# Side-chain swaps in a minibinder against a Rhodothermus RNA 2',3'-cyclic phosphodiesterase

The target is an RNA 2',3'-cyclic phosphodiesterase from Rhodothermus, possibly a single domain of the protein. The site comprises one face of a helix and several neighboring proline-containing loops. All structures and binding outcomes described here come from computational prediction, and none has been measured.

Target sequence: MLRLFVALDLPEDHRRRLYALRDPSWKARWATPDQFHLTLRFLGPVEEDLLPELTRTLAEIEAPAFELAPRGLMVLPSLTRPRVLAAAVDPVPELHALQAEIERRVVDLGFTPEDRPFRPHITLARLKQVPTAAVRSFLQRHRDFALTPFPVRAFHLYESHLHPDGARYEILHRFPLQP

Starting 74-residue binder: SLTFTEKAIMTLMEHYPAVFKEDLKAGDLTIEQVKQKHQELFDRYSGQVSEKVKQMIEDLFARNIADLKKIAAQ

Each variant is built from, and compared with, the template, meaning the best design so far. Target residues are labelled as such, and all others belong to the binder.

## Helix 1 and the target helix

The first variant combines F4Y, A8W and L12V in helix 1. In the template, F4 rests on target P64 and A97, A8 on target P93, and L12 on target P91, P93 and H96. Predicted binding trails far behind that of the template. The binder adopts a different pose, with Y4 hydrogen-bonded to the backbone of target E62, W8 against target A63, P64, A97 and L98, and V12 against target P93, E94 and A97. The bulky tryptophan may force this shift, although its effect is not isolated.

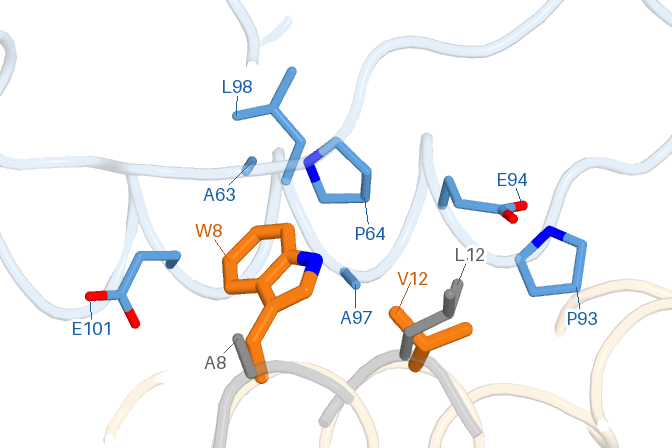
A8W and L12V near target P64, P93 and A97, with the old binder laid onto the new pose, old side chains gray, new ones orange and target residues blue. Here and below, any dashes link polar atoms that lie close in one sampled model; some don't hold up in repeat predictions, and the text doesn't count them.

A8V enlarges only the alanine that meets target P93. Under this swap, modelled binding is much worse. V8 reaches target P93 and A97, while F4 loses its contact with that same alanine. The branched side chain probably disrupts a close fit between the helices.

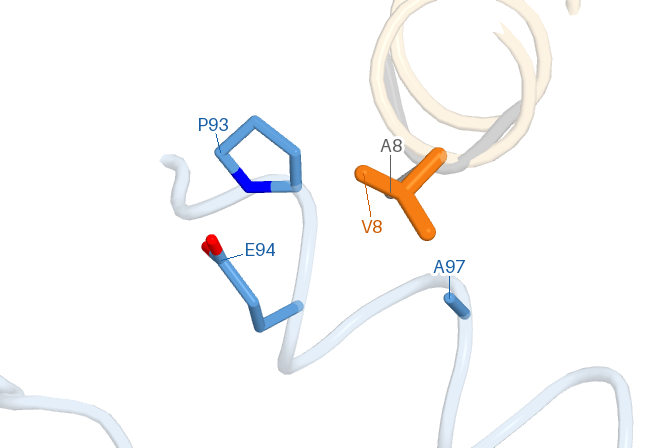
A8V beside target P93, E94 and A97.

F4R, I9A and E22N replace helix 1 residues that contact target P64 and A97, target P93, and target P77, respectively. In the prediction, the combination seems strongly unfavorable to binding. All three new side chains merely graze the target, suggesting that lost packing is the cost.

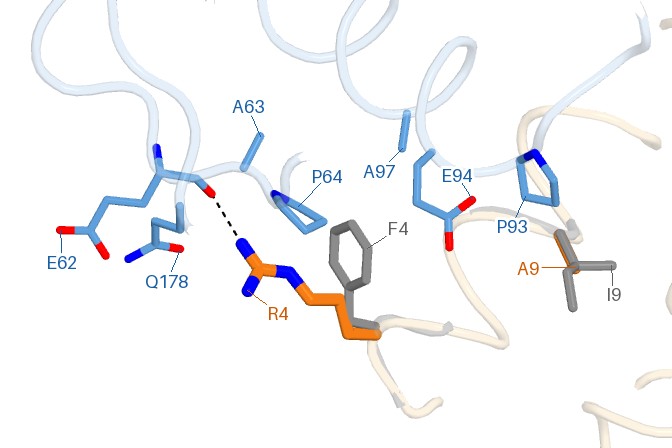
F4R and I9A near target P64, P93 and A97.

T11I replaces a helix 1 threonine lying against target H96. Relative to the template, it is predicted to favor complex formation. I11 keeps that contact and adds target A97 and A100, whose methyl groups likely suit a larger, nonpolar partner. T11I is carried forward.

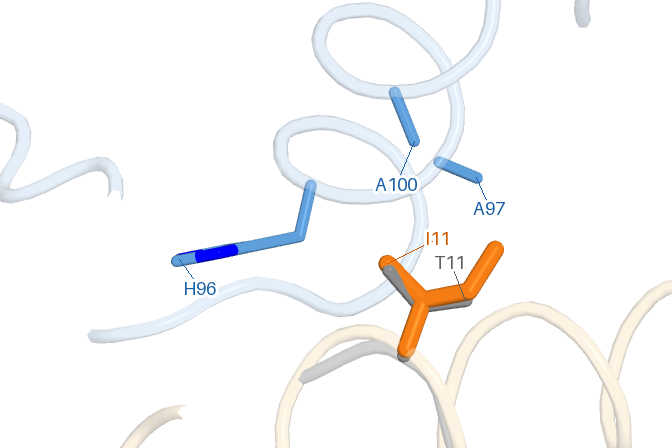
T11I beside target H96, A97 and A100.

## Helix 1, the connecting loop and helix 2

A26S adds a hydroxyl at the end of helix 1, where alanine touches target T80. Computed binding resembles that of the template. S26 only brushes target S78 and T80, while E22 gains a salt bridge to target R81. These changes may offset each other, and the swap is not kept.

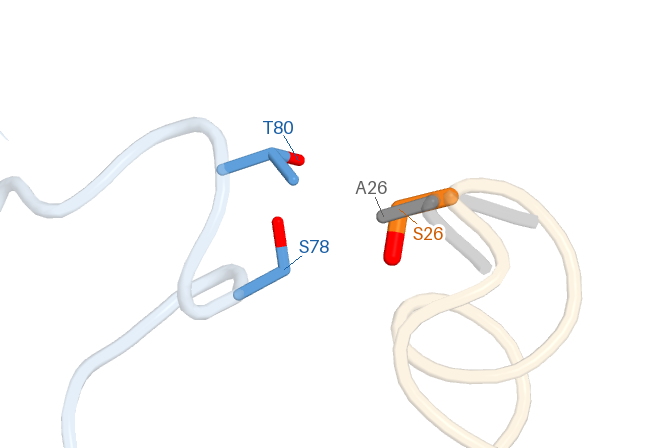
A26S beside target S78 and T80.

I11H, V19Q and D28L are introduced together. I11 covers target H96, A97 and A100, and V19 contacts target P117 and R119, with a backbone hydrogen bond to the latter. In the loop, D28 touches target L79 and bonds to its backbone. Under these swaps, predicted binding is far worse. H11 loses target A97, Q19 loses target P117, and both hydrogen bonds disappear. The salt bridge from D23 to target R119 and the contact of A26 with target T80 also go, so the damage may have several sources.

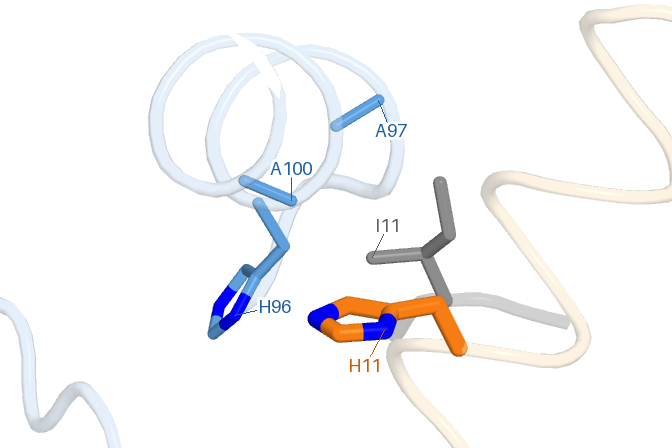
I11H beside target H96, A97 and A100.

A8L puts leucine where alanine meets target P93. It seems highly unfavorable to modelled binding. No reliable bound arrangement emerges, consistent with a shortage of room at position 8.

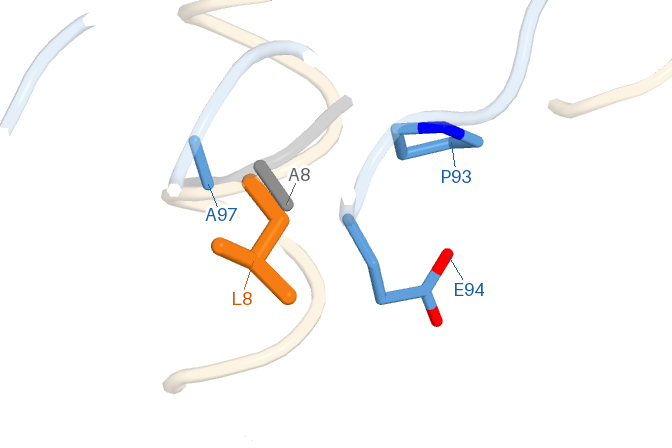
A8L near target P93, E94 and A97, with the variant laid onto the earlier design's pose.

The next variant carries F4S, H15L and Y45I. F4 lies on target P64 and A97, H15 grazes target P117, and Y45 in helix 2 touches target P93 and hydrogen-bonds to the backbone of target P91. Relative to the template, the set is predicted to strongly disfavor complex formation. S4 and L15 hold no stable contact, and I45 hardly reaches target P93. R44 picks up a bond to the backbone of target P91, apparently too little to compensate for the lost aromatic packing.

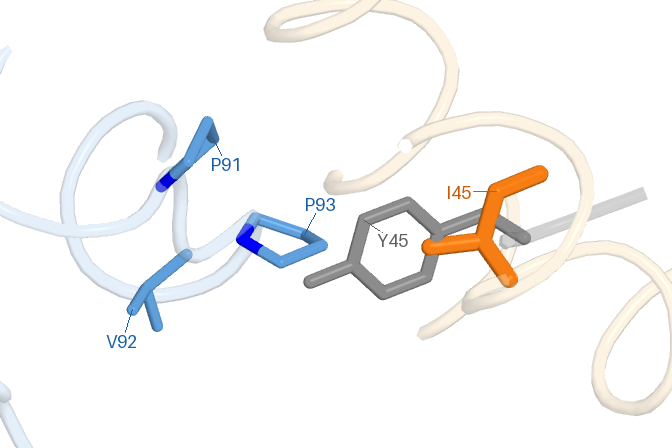
Y45I beside target P91, V92 and P93.

T30N changes a loop residue with no persistent target contact. Expected binding is similar to that of the template, which is retained. N30 also stays clear of the target, presumably explaining the tolerance.

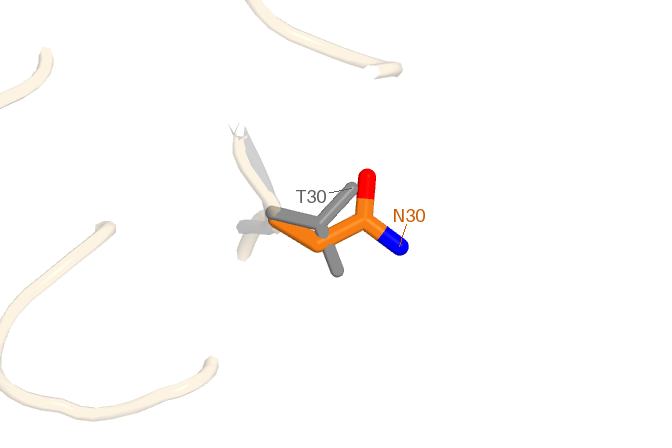
T30N, with no target residue close enough to be drawn.

L12Y alters the leucine seated among target P91, P93 and H96. Under this swap, computed binding is much worse. The binder cannot be placed with confidence, perhaps because the long, rigid ring does not fit the space that leucine fills.

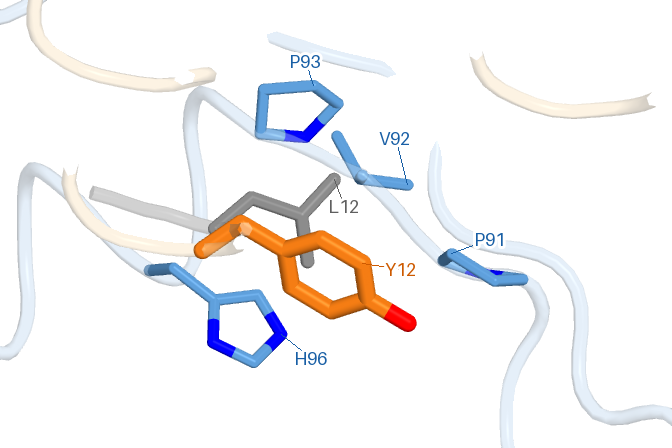
L12Y with target P91, V92, P93 and H96.

D28Q lengthens and neutralizes the loop residue bonded to the backbone of target L79. It seems inconsequential for predicted binding and is not kept. Q28 preserves the bond and touches target S78 and L79, while E22 gains a salt bridge to target R81. A negative charge thus appears unnecessary at position 28.

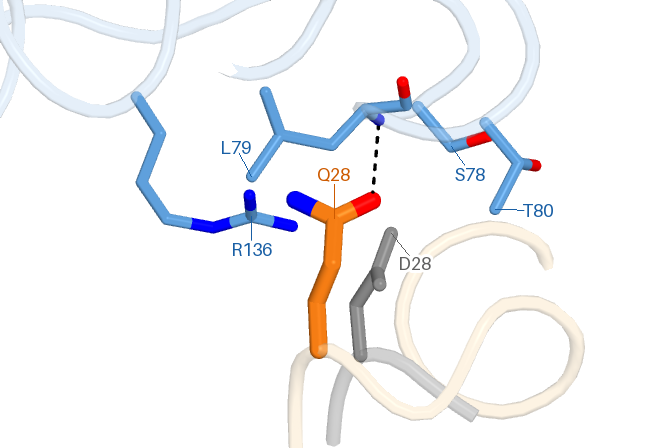
D28Q near target S78, L79 and T80.

P17V, R44K and Y45F are combined. P17 in helix 1 has no stable target contact. In helix 2, R44 skims target P91, and Y45 bonds to that residue's backbone while resting on target P93. Relative to the template, the trio is predicted to favor complex formation. V17 remains off the interface, K44 lies against target P91, and F45 covers target P91 and P93. L12 gains target V92, and H15 touches and hydrogen-bonds to target H96, although V19 loses its backbone bond to target R119 and A26 leaves target T80. Closer nonpolar packing on the prolines may outweigh the lost bonds, but no single swap can be credited. All three enter the template.

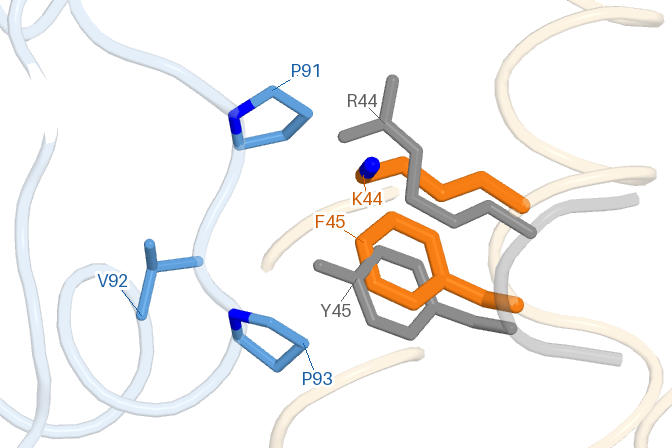
Y45F and R44K beside target P91, V92 and P93.

## Around target P117 and P93

A18S, E22L and D28N face the target loops. In the new template, A18 and E22 touch target P117, and E22 forms a salt bridge with target R119. D28 contacts target S78 and L79, keeping its hydrogen bond. Modelled binding is comparable to that of the template, which stands. S18 and L22 still touch target P117, while N28 contacts target S78 and bonds to the backbone of target P77. This edge of the interface appears adaptable.

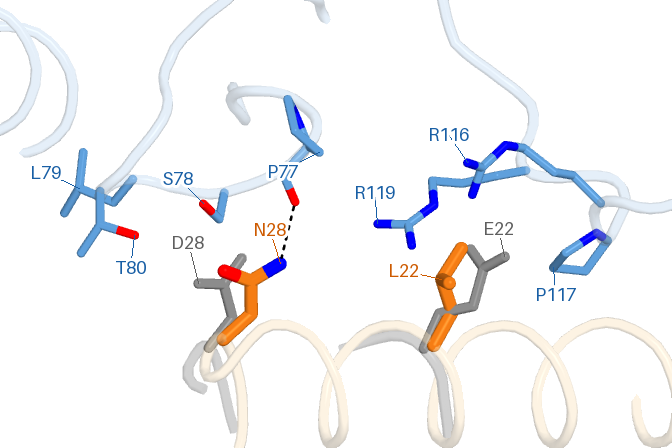
D28N and E22L near target P77, S78, L79, P117 and R119.

E22L alone replaces the glutamate that meets target P117 and R119. Under this swap, predicted binding is essentially unaffected, and the template keeps E22. Leucine retains the proline contact without the salt bridge, which may contribute little because D23 also pairs with target R119.

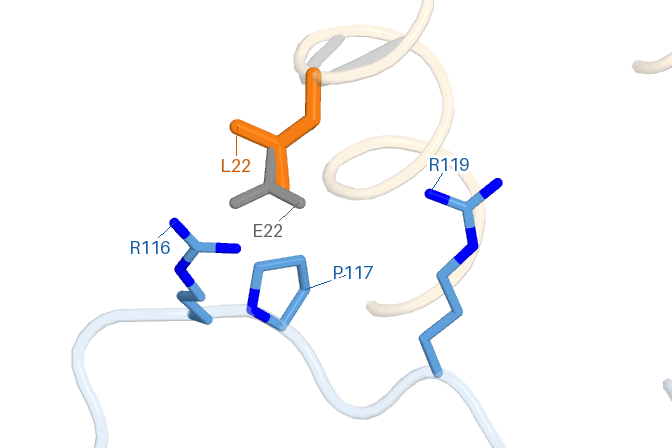
E22L beside target R116, P117 and R119.

A18V enlarges the helix 1 alanine resting on target P117. It seems to matter little for computed binding and is not adopted. Valine finds no additional partner, in keeping with a tolerant, peripheral position.

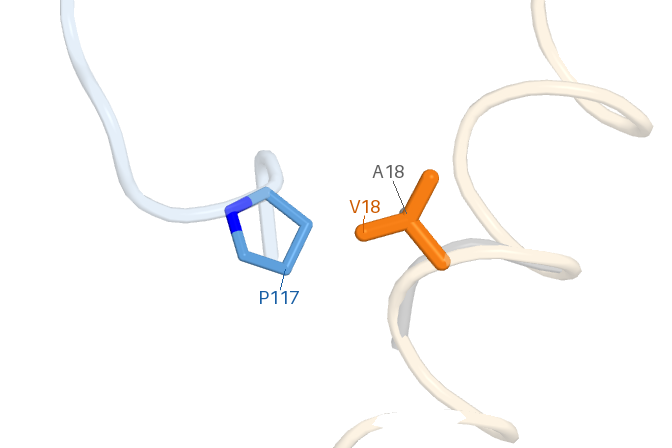
A18V beside target P117.

A8L, V19Y and F45I change residues that touch target P93, target P117 and R119, and target P91 and P93, respectively. Relative to the template, they are expected to sharply disfavor complex formation. L8 contacts target P93, E94 and A97. Y19 spreads over target H96, P117, F118 and R119 and bonds to the backbone of target F118, and K44 gains a salt bridge to target D90. However, I45 has no lasting contact, F4 loses target P64, and I11 loses target A97 and A100. The additions apparently cannot make up for disturbed central packing.

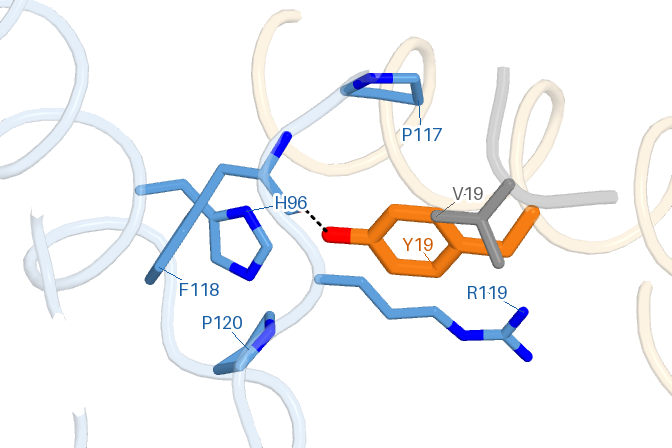
V19Y near target H96, P117, F118 and R119.

A8L is then placed alone in this template, again replacing the alanine against target P93. Predicted binding falls far short of the template's. L8 touches target P93 and E94, and V19 regains its backbone bond to target R119. Meanwhile F4 loses target P64, I11 loses target A100, and H15 loses its bond to target H96. Leucine probably wedges the helices apart, which could by itself account for the preceding variant's decline.

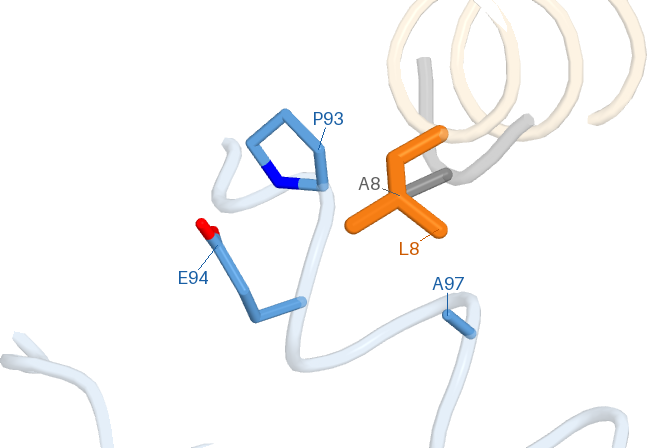
A8L beside target P93, E94 and A97.

## The interface as a whole

The best design carries T11I, P17V, R44K and Y45F. It is predicted to bind far better than the starting design, with a confidently modelled interface.

Final sequence: SLTFTEKAIMILMEHYVAVFKEDLKAGDLTIEQVKQKHQELFDKFSGQVSEKVKQMIEDLFARNIADLKKIAAQ

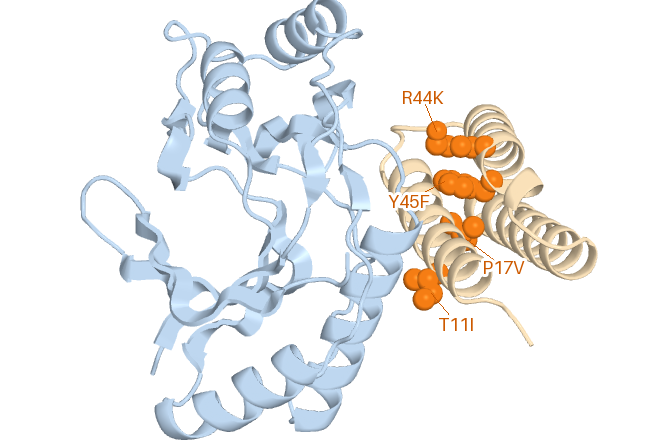
The whole final complex, with the target pale blue, the binder pale orange and side chains that differ from the start as orange spheres.

The predictions favor a closely fitted, mostly nonpolar face against the target stretch from P91 to A100. Position 8 suits alanine, position 11 a hydrophobic side chain such as isoleucine, and position 12 leucine. F4, I9, H15 and F45 complete this face, supported by Y16, L41 and K44 around target P91. Aromatic rings at positions 4 and 45 appear preferable, although that evidence comes only from combined swaps.

Along the target loops, the favored design holds V19 and D23 against target R119. Positions 18 and 22 tolerate some variation, and position 28 accepts polar side chains that can hydrogen-bond to the target backbone. The predictions argue against enlarging position 8, placing tyrosine at position 12, or trading central packing for extra contacts at the edge.